How do you grip a protein surface that mixes acidic side chains with flat, glycine-bearing stretches of helix and a few aromatic rings? Charges need partners to replace the water around them, while glycines offer little but backbone to lean on. That is the problem posed by our target, a contact-dependent growth inhibition system immunity protein from Oxalobacteraceae.

Target sequence: MNSSDEALHQFFGGYFHQDWQLDDPTWQVVISRFLRESPPTDSALVAAGIERLISDSSPDETLCCVVQKLGCDYWPGSFSEMRIWLKQVVSELR

The starting design is a 63-residue minibinder: SKTLRERVVEHFFRLFEKDLREAEETGSEEAAERAERYLRLALKFAPGDPKAIAVLIEAIRAQ

Modelled complex:
């Protein structure tokens, strides 16, 4: 596991874990907390890692599988919505 | 300056403590189950010997 994958596992597994909605009401609030708690180097590393996943993963089902294996329990509603959501996450991190 | 891993570990420990307190105060089995999951997650991300971590988990469950 390279350091980008490790950071993504920590991000998705740590911030979008099974019970994440008990701590934060929406995914946008989760991102706001991550940014408040993290130095810019961490948010840049995570954003770059997500961009790489988006670029490297096709079709949408593959992207969903990869993100879920990284520990993400957030489900945006469909496979294509996962790609849209991840782009929104990158935008919020940048 | 804490690393991302350290912040994740600390967050899960805080959630563990919160849910353990709720379970103790209310008798909630659901809170106890969440507390166990959060402790296991904290230990999964924590640095250290995985076998030592498993021993600590079992000691906590015996409480």
């Amino acid at each position: 596991m390279n350091s980008s994958d490790e950071a993504l596992h920590q991000f998705f597994g740590g911030y979008f874990h099974q019970d994440w909605q008990l701590d934060d009401p929406t995914w946008q609030v989760v991102i706001s907390r991550f940014l408040r708690e993290s130095p810019p180097t961490d948010s840049a590393l995570v954003a770059a890692g997500i961009e790489r996943l988006i670029s490297d993963s096709s079709p949408d089902e593959t992207l969903c599988c990869v993100v879920q294996k990284l520990g993400c329990d957030y489900w945006p509603g469909s496979f294509s919505e996962m790609r849209i959501w991840l782009k929104q996450v990158v935008s919020e991190l940048r | 300056s804490k690393t991302l891993r350290e912040r994740v570990v600390e967050h899960f420990f805080r959630l563990f403590e919160k849910d353990l307190r709720e379970a103790e105060e209310t008798g909630s089995e659901e809170a106890a189950e969440r507390a166990e999951r959060y402790l296991r997650l904290a230990l999964k991300f924590a640095p250290g010997d995985p076998k030592a971590i498993a021993v600590l988990i079992e000691a906590i469950r015996a409480q």

All the structures and binding effects described here are predicted by computer, and none is measured.

Two binder helices meet the target. On the first, L4 lies against target A7, Q10 and F34, V8 and F12 cover target G14, and R7 pairs with target D42. On the second, R37 pairs with target D19, while Y38 and F45 add aromatic packing. Each trial alters the working design, meaning the best one so far.

## Trial 1: V8H

With V8H, predicted binding is weaker. The binder's valine sits against target Q10 and G14, whereas the histidine variant cannot be placed reliably on the target. A larger, more polar ring may fit poorly so close to the target backbone.

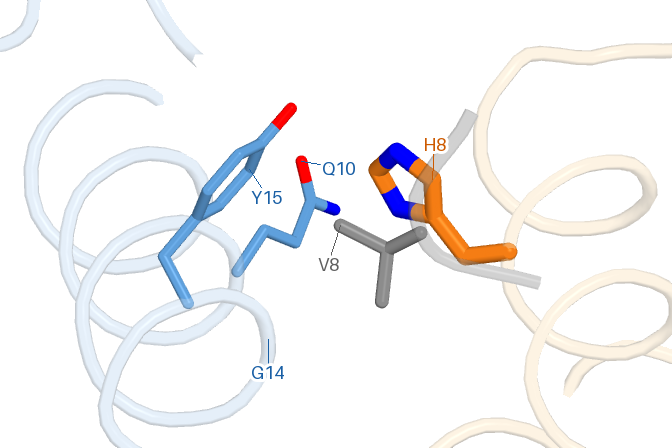
V8H laid onto the earlier pose, with the old side chain gray, the new one orange and target Q10, G14 and Y15 blue. Throughout, dashed lines are the polar contacts of just the one model drawn; the description keeps to bonds found in a majority of the models.

## Trial 2: G27N

G27N leaves predicted binding essentially unchanged. Neither residue at this binder loop position keeps any contact with the target, and glycine stays.

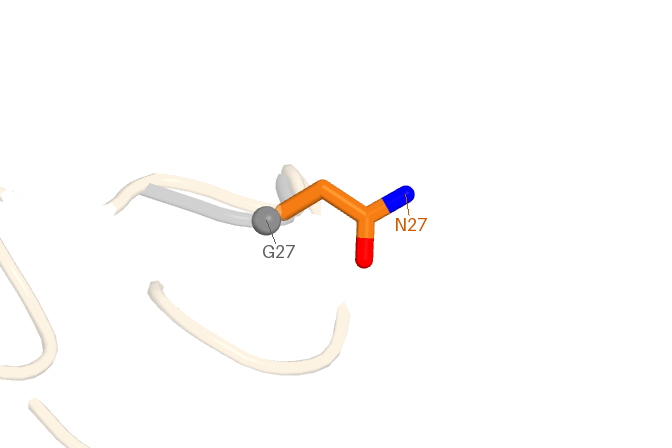
G27N, with no target residue near enough to draw.

## Trial 3: R7K and F45S

Together, R7K and F45S score below the working design. Binder R7 hydrogen-bonds to target S38 and the backbone of E37, besides its salt bridge, while binder F45 covers target H9, Q10 and G13. The variant's placement is uncertain. Lysine has fewer hydrogen-bond donors than arginine, and serine lacks the ring's packing surface, so either change could be responsible.

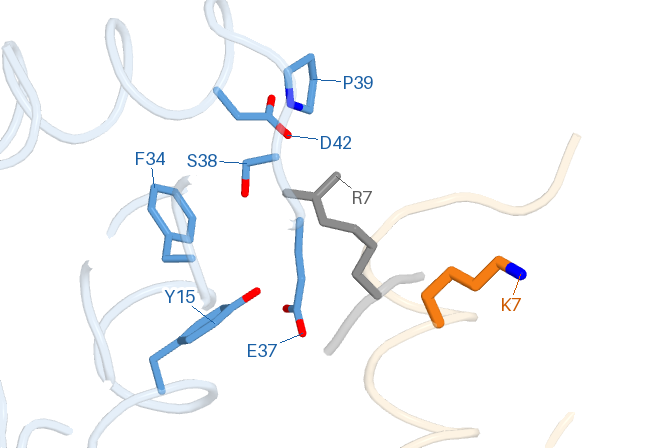
R7K laid onto the earlier pose, near target E37, S38 and D42.

## Trial 4: L4F

L4F comes out behind in the prediction. Leucine nestles among target A7, Q10 and F34, but with phenylalanine no dependable binding arrangement emerges. Both are hydrophobic, which suggests a problem of size or shape.

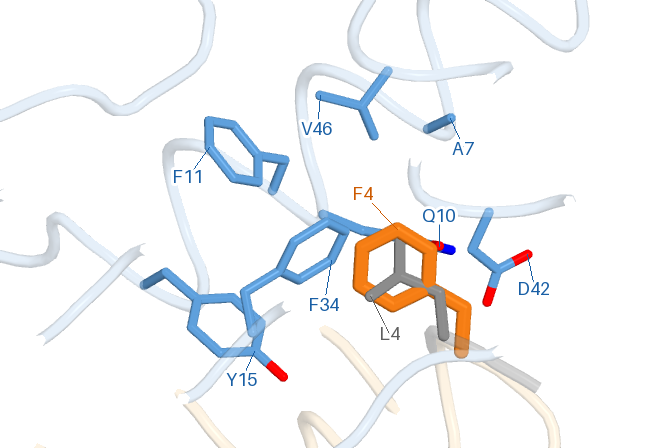
L4F among target residues including A7, Q10 and F34.

## Trial 5: F12W

F12W scores about level with the working design. Phenylalanine contacts target G14 and H17; tryptophan contacts G14 and Y15, and the binder shifts. Binder H11 gains a hydrogen bond to target Y15, but binder R7 loses its bond to target S38. These and other trades appear to cancel, and F12 stays.

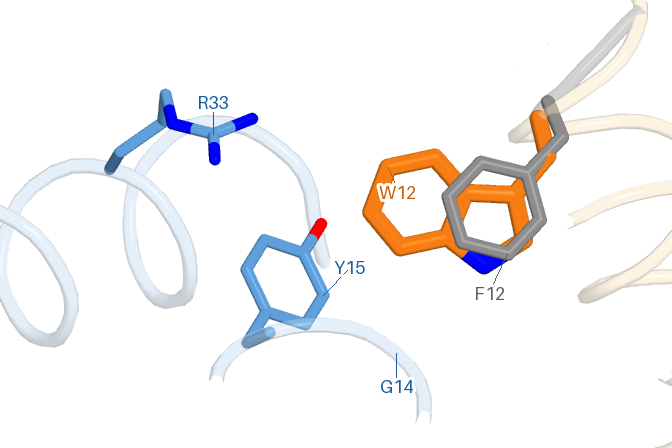
F12W near target G14, Y15 and R33, with the old binder laid onto the new pose.

## Trial 6: F12L

Predicted binding is reduced by F12L. The ring that covered target G14 and H17 is gone, and the model no longer places the binder with confidence. Since tryptophan is tolerated, this flat patch probably prefers an aromatic face to a branched side chain.

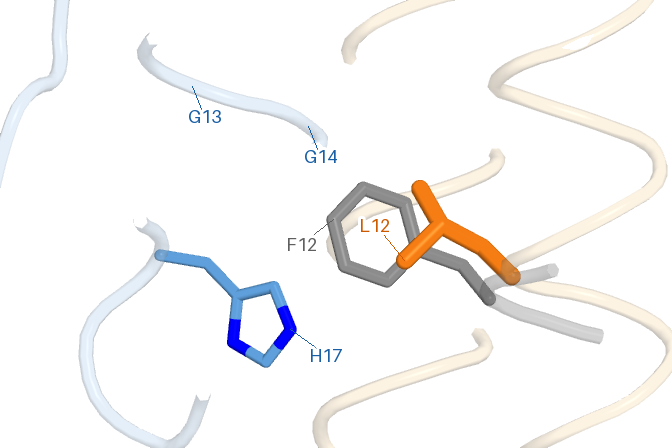
F12L beside target G13, G14 and H17.

## Trial 7: K18R

K18R makes predicted binding far stronger and enters the working design. Lysine, on the binder's first helix, has no lasting target partner; arginine forms a salt bridge with target D23, while binder L15 loses its packing there. The charge is the same, so the gain likely comes from arginine's longer reach and its forked tip, which suits a carboxylate.

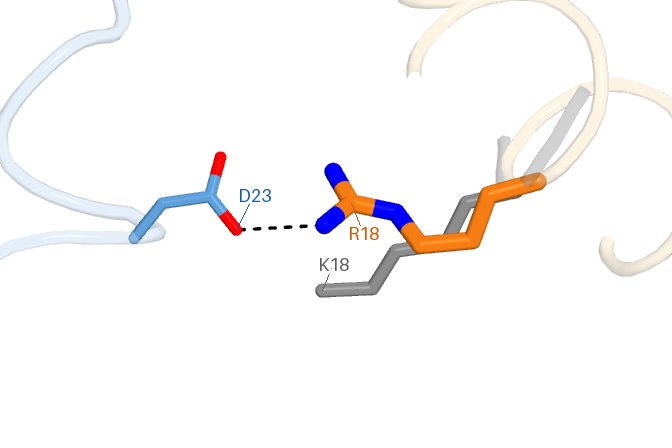
K18R and target D23.

## Trial 8: H11M

H11M comes out ahead in the prediction and is kept. Binder H11 began with a hydrogen bond to target D23, but by now only grazes target R33. Methionine rests on target G14, and binder V8 picks up packing against target Q10. A flexible, nonpolar chain plausibly covers the exposed helix better than an underused polar ring.

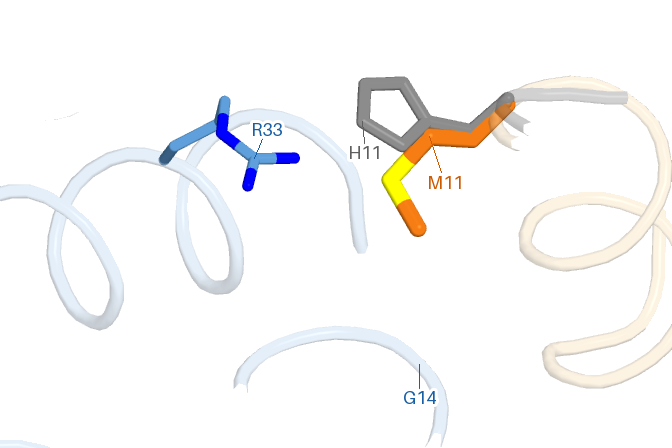
H11M with target G14 and R33.

## Trial 9: S28D

Predicted binding holds roughly steady with S28D. This binder loop position engages the target with neither serine nor aspartate, and the change is left out.

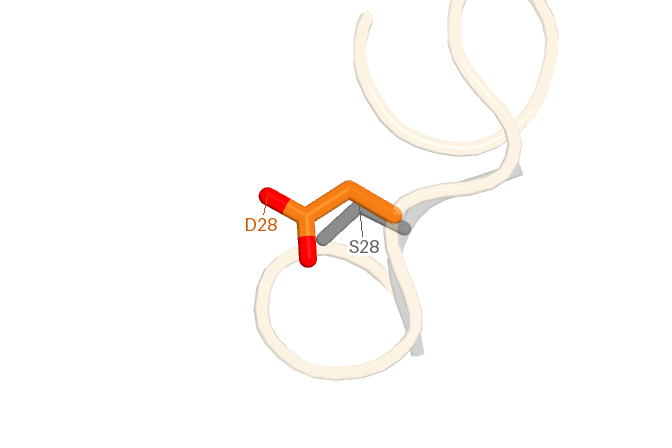
S28D, with no target residue within drawing distance.

## Trial 10: L15Y

L15Y scores far below the working design. Leucine, on the first helix, only brushes target H17 and D23. Tyrosine presses against D23, and binder Y38 now hydrogen-bonds to that same aspartate. Meanwhile, binder V8, R37 and Y38 lose packing on target Q10, Q18 and D19, respectively. The extra bulk seems to buy contact in one place at the expense of the wider fit.

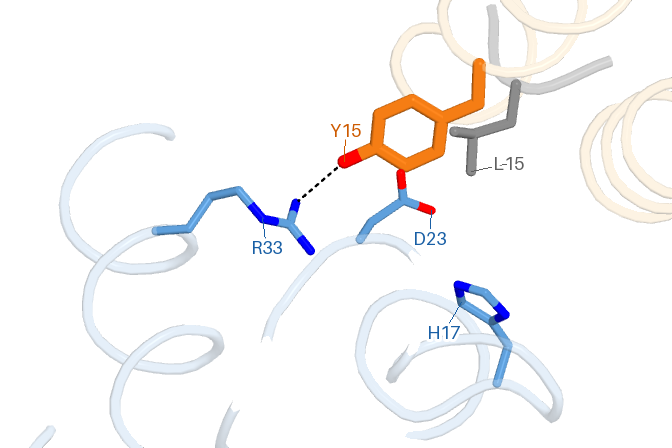
L15Y near target H17, D23 and R33.

## Trial 11: Y38Q

Y38Q makes little difference to predicted binding. On the second helix, tyrosine's packing against target H17 and D19 gives way to a glutamine hydrogen bond with D19. That bond, with some new packing by binder L4 and R34, may make up for the missing ring. The working design keeps tyrosine.

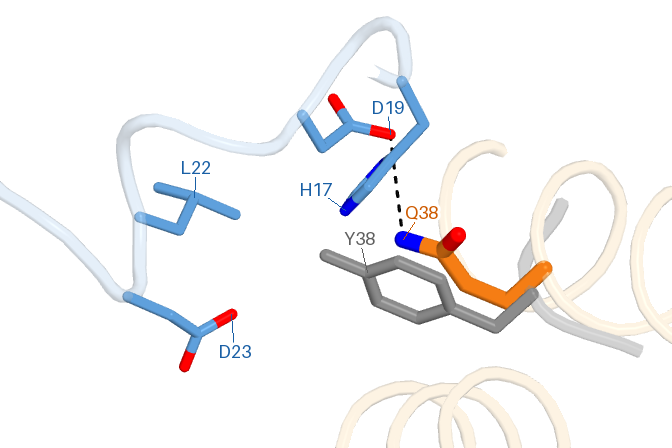
Y38Q with target H17, D19, L22 and D23.

## Trial 12: P47A

Predicted binding is improved by P47A, which is carried forward. Neither proline nor alanine in this binder loop holds on to the target, but binder R5 gains a backbone hydrogen bond with target Q10. Removing proline's constraint might let the helices settle differently, though the contacts do not establish this.

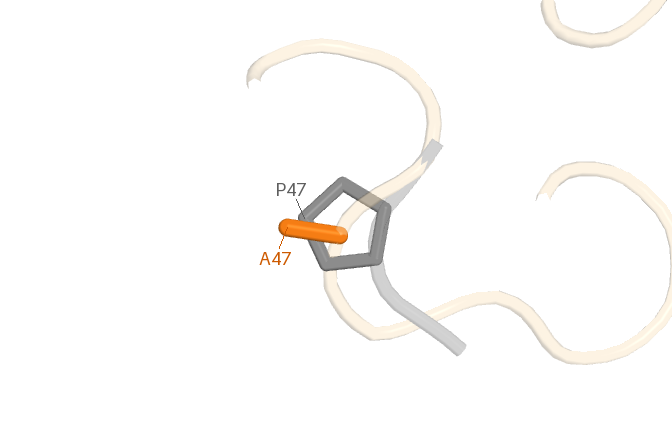
P47A, with no target residue close enough to show.

## Trial 13: L4F

Tried on the updated working design, L4F is inferior by the score. Leucine touches target Q10 and F34, and phenylalanine additionally reaches A7, F11 and D42. However, binder R7 loses its hydrogen bond to the target E37 backbone and its packing on S38, and binder V8 comes off target Q10. The ring touches more, but apparently unseats its neighbors.

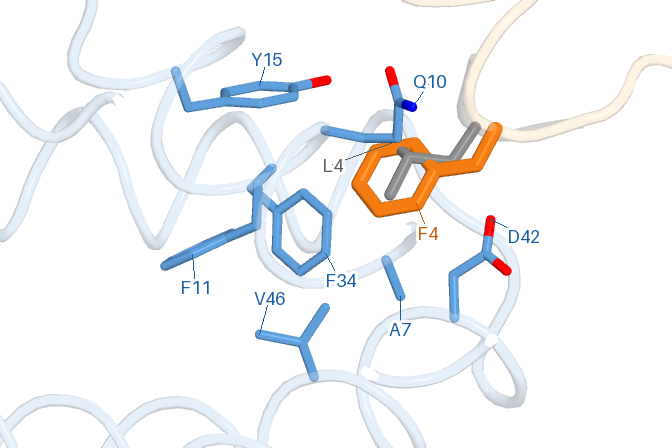
L4F with target residues including A7, Q10, F11, F34 and D42.

## Trial 14: Y38I

Y38I gives weaker predicted binding. Isoleucine scarcely reaches target H17 and D19, where tyrosine packed, although binder L41 now meets H17. Unlike glutamine, isoleucine has no side-chain hydrogen bond to offer in place of the ring, which may explain their different outcomes.

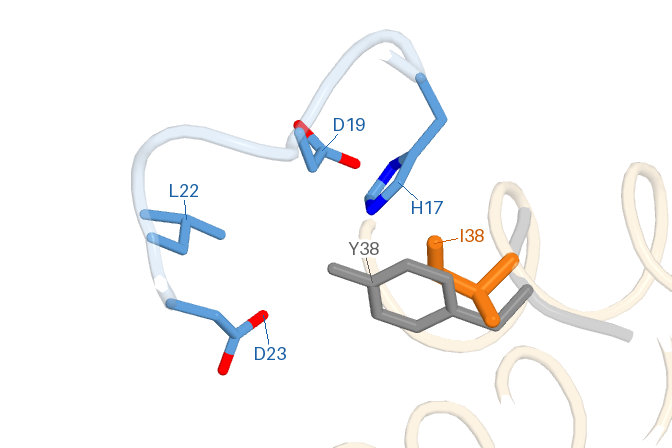
Y38I beside target H17, D19, L22 and D23.

## Trial 15: K44E

After K44E, predicted binding is about the same, and the change is not adopted. Lysine on the second helix just skims target H9, and glutamate makes no persistent contact. This position seems too peripheral for a charge reversal alone to matter much.

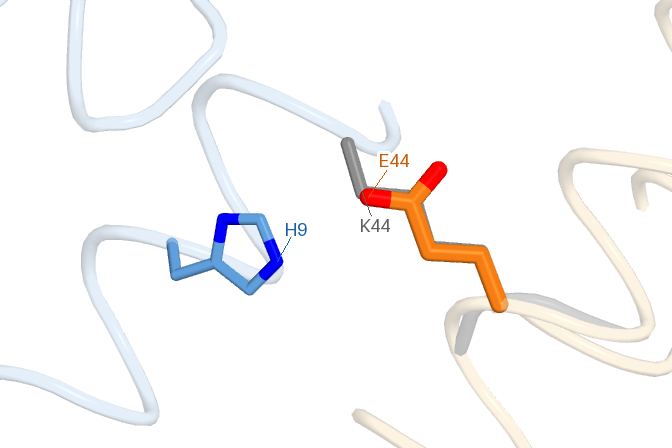
K44E and target H9.

## Trial 16: R18Y and Y38R

The pair R18Y and Y38R comes out far behind in the prediction. Binder Y18 loses touch with target D23, and binder R38 takes over the salt bridge, giving up the packing on target H17 and D19. The two effects cannot be separated, but reaching D23 from another position does not rescue this variant.

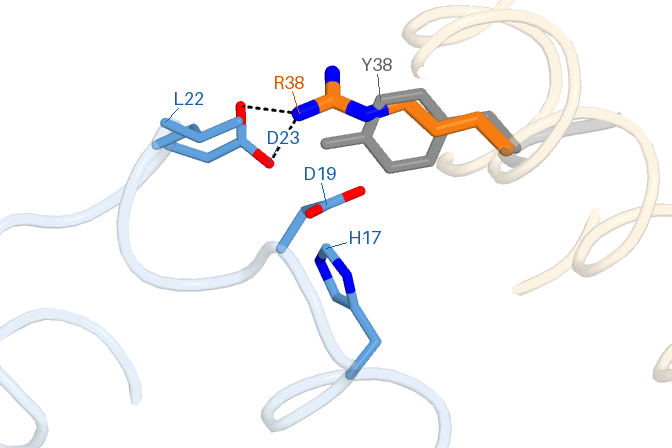
Y38R near target H17, D19, L22 and D23.

## Trial 17: E17V and K44E

Combined, E17V and K44E are superior by the score, and both join the working design. Binder position 17, on the first helix, has no stable target contact before or after, and position 44 still only skims target H9. K44E alone was neutral, which points to E17V or the combination. The contacts do not explain the gain.

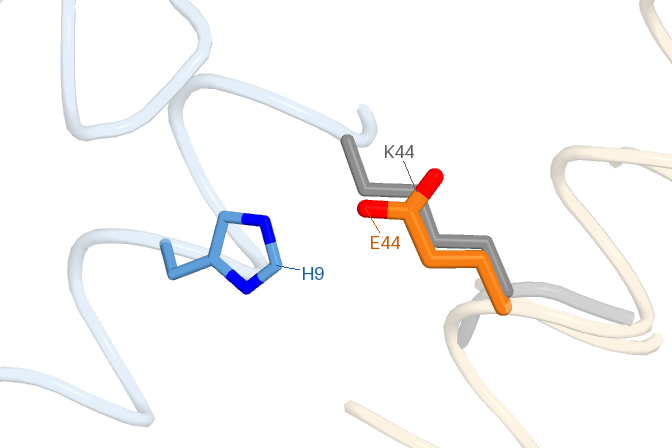
K44E shown with target H9.

## Trial 18: L41K

L41K leaves predicted binding much as it was. Leucine on the second helix has only a glancing contact with target H17, and lysine has no consistent one, so there is probably little to lose. Leucine stays.

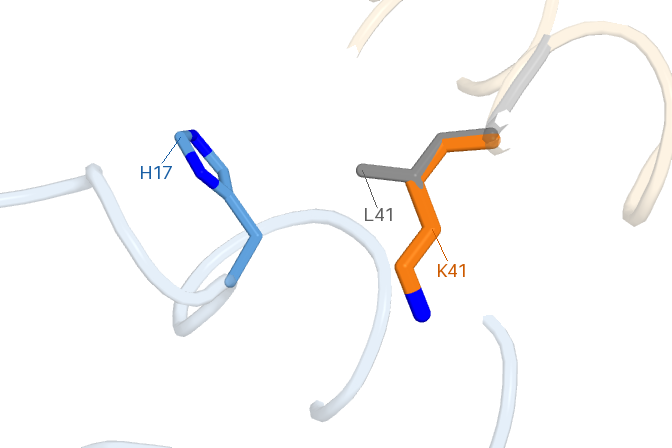
L41K beside target H17.

## Trial 19: R18S and E44S

With R18S and E44S, predicted binding is far weaker. Neither serine engages the target, so the salt bridge to target D23 disappears. The binder shifts, and its L4, R34 and R37 lose packing on target F34, L22 and Q18, respectively. Losing R18 is the likelier cause, given how little E44 touches, but neither change is tested alone.

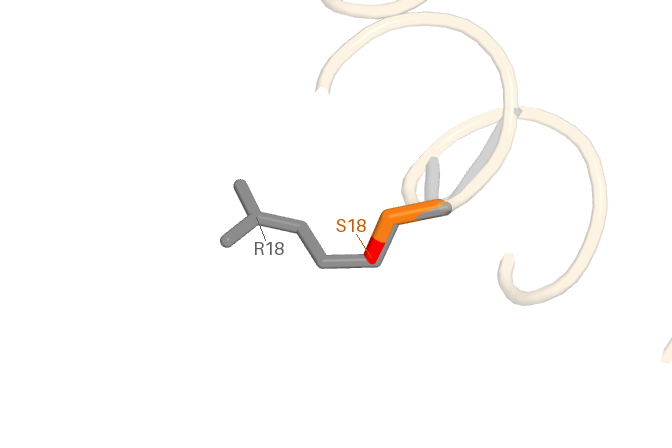
R18S, with the old binder laid onto the new pose and no target residue near enough to draw.

## What this target wants

The best design carries H11M, E17V, K18R, K44E and P47A. It scores far above the start, and its interface is predicted with confidence.

Final sequence: SKTLRERVVEMFFRLFVRDLREAEETGSEEAAERAERYLRLALEFAAGDPKAIAVLIEAIRAQ

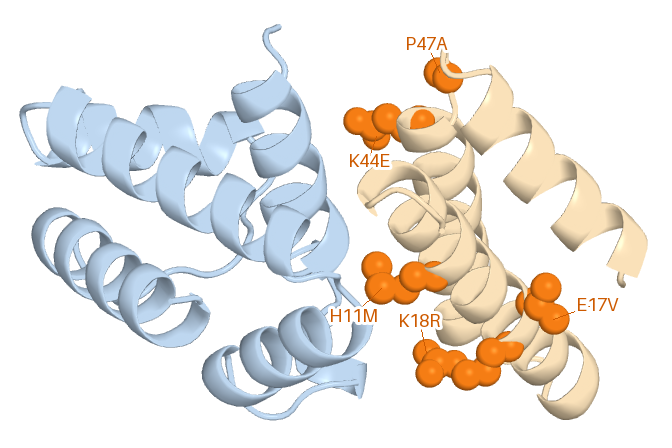
The final complex, with the target pale blue, the binder pale orange and side chains that differ from the start as orange spheres.

The predictions favor a nonpolar center flanked by arginines. Binder V8, M11 and an aromatic residue at position 12 cover target G14, while binder L4 meets target Q10 and F34, and binder F45 lies over target H9, Q10 and G13. Around them, binder R7, R18 and R37 pair with target D42, D23 and D19, respectively, with the clearest evidence for arginine at position 18. Binder position 38 does best with a side chain that engages target D19, whether by tyrosine's packing or glutamine's hydrogen bond.

The predictions disfavor bulky rings at binder positions 4 and 15, histidine at 8, leucine at 12 and isoleucine at 38, as well as the paired changes that remove R18, or R7 and F45. At this site, an added contact seems most useful when it leaves the surrounding fit largely intact.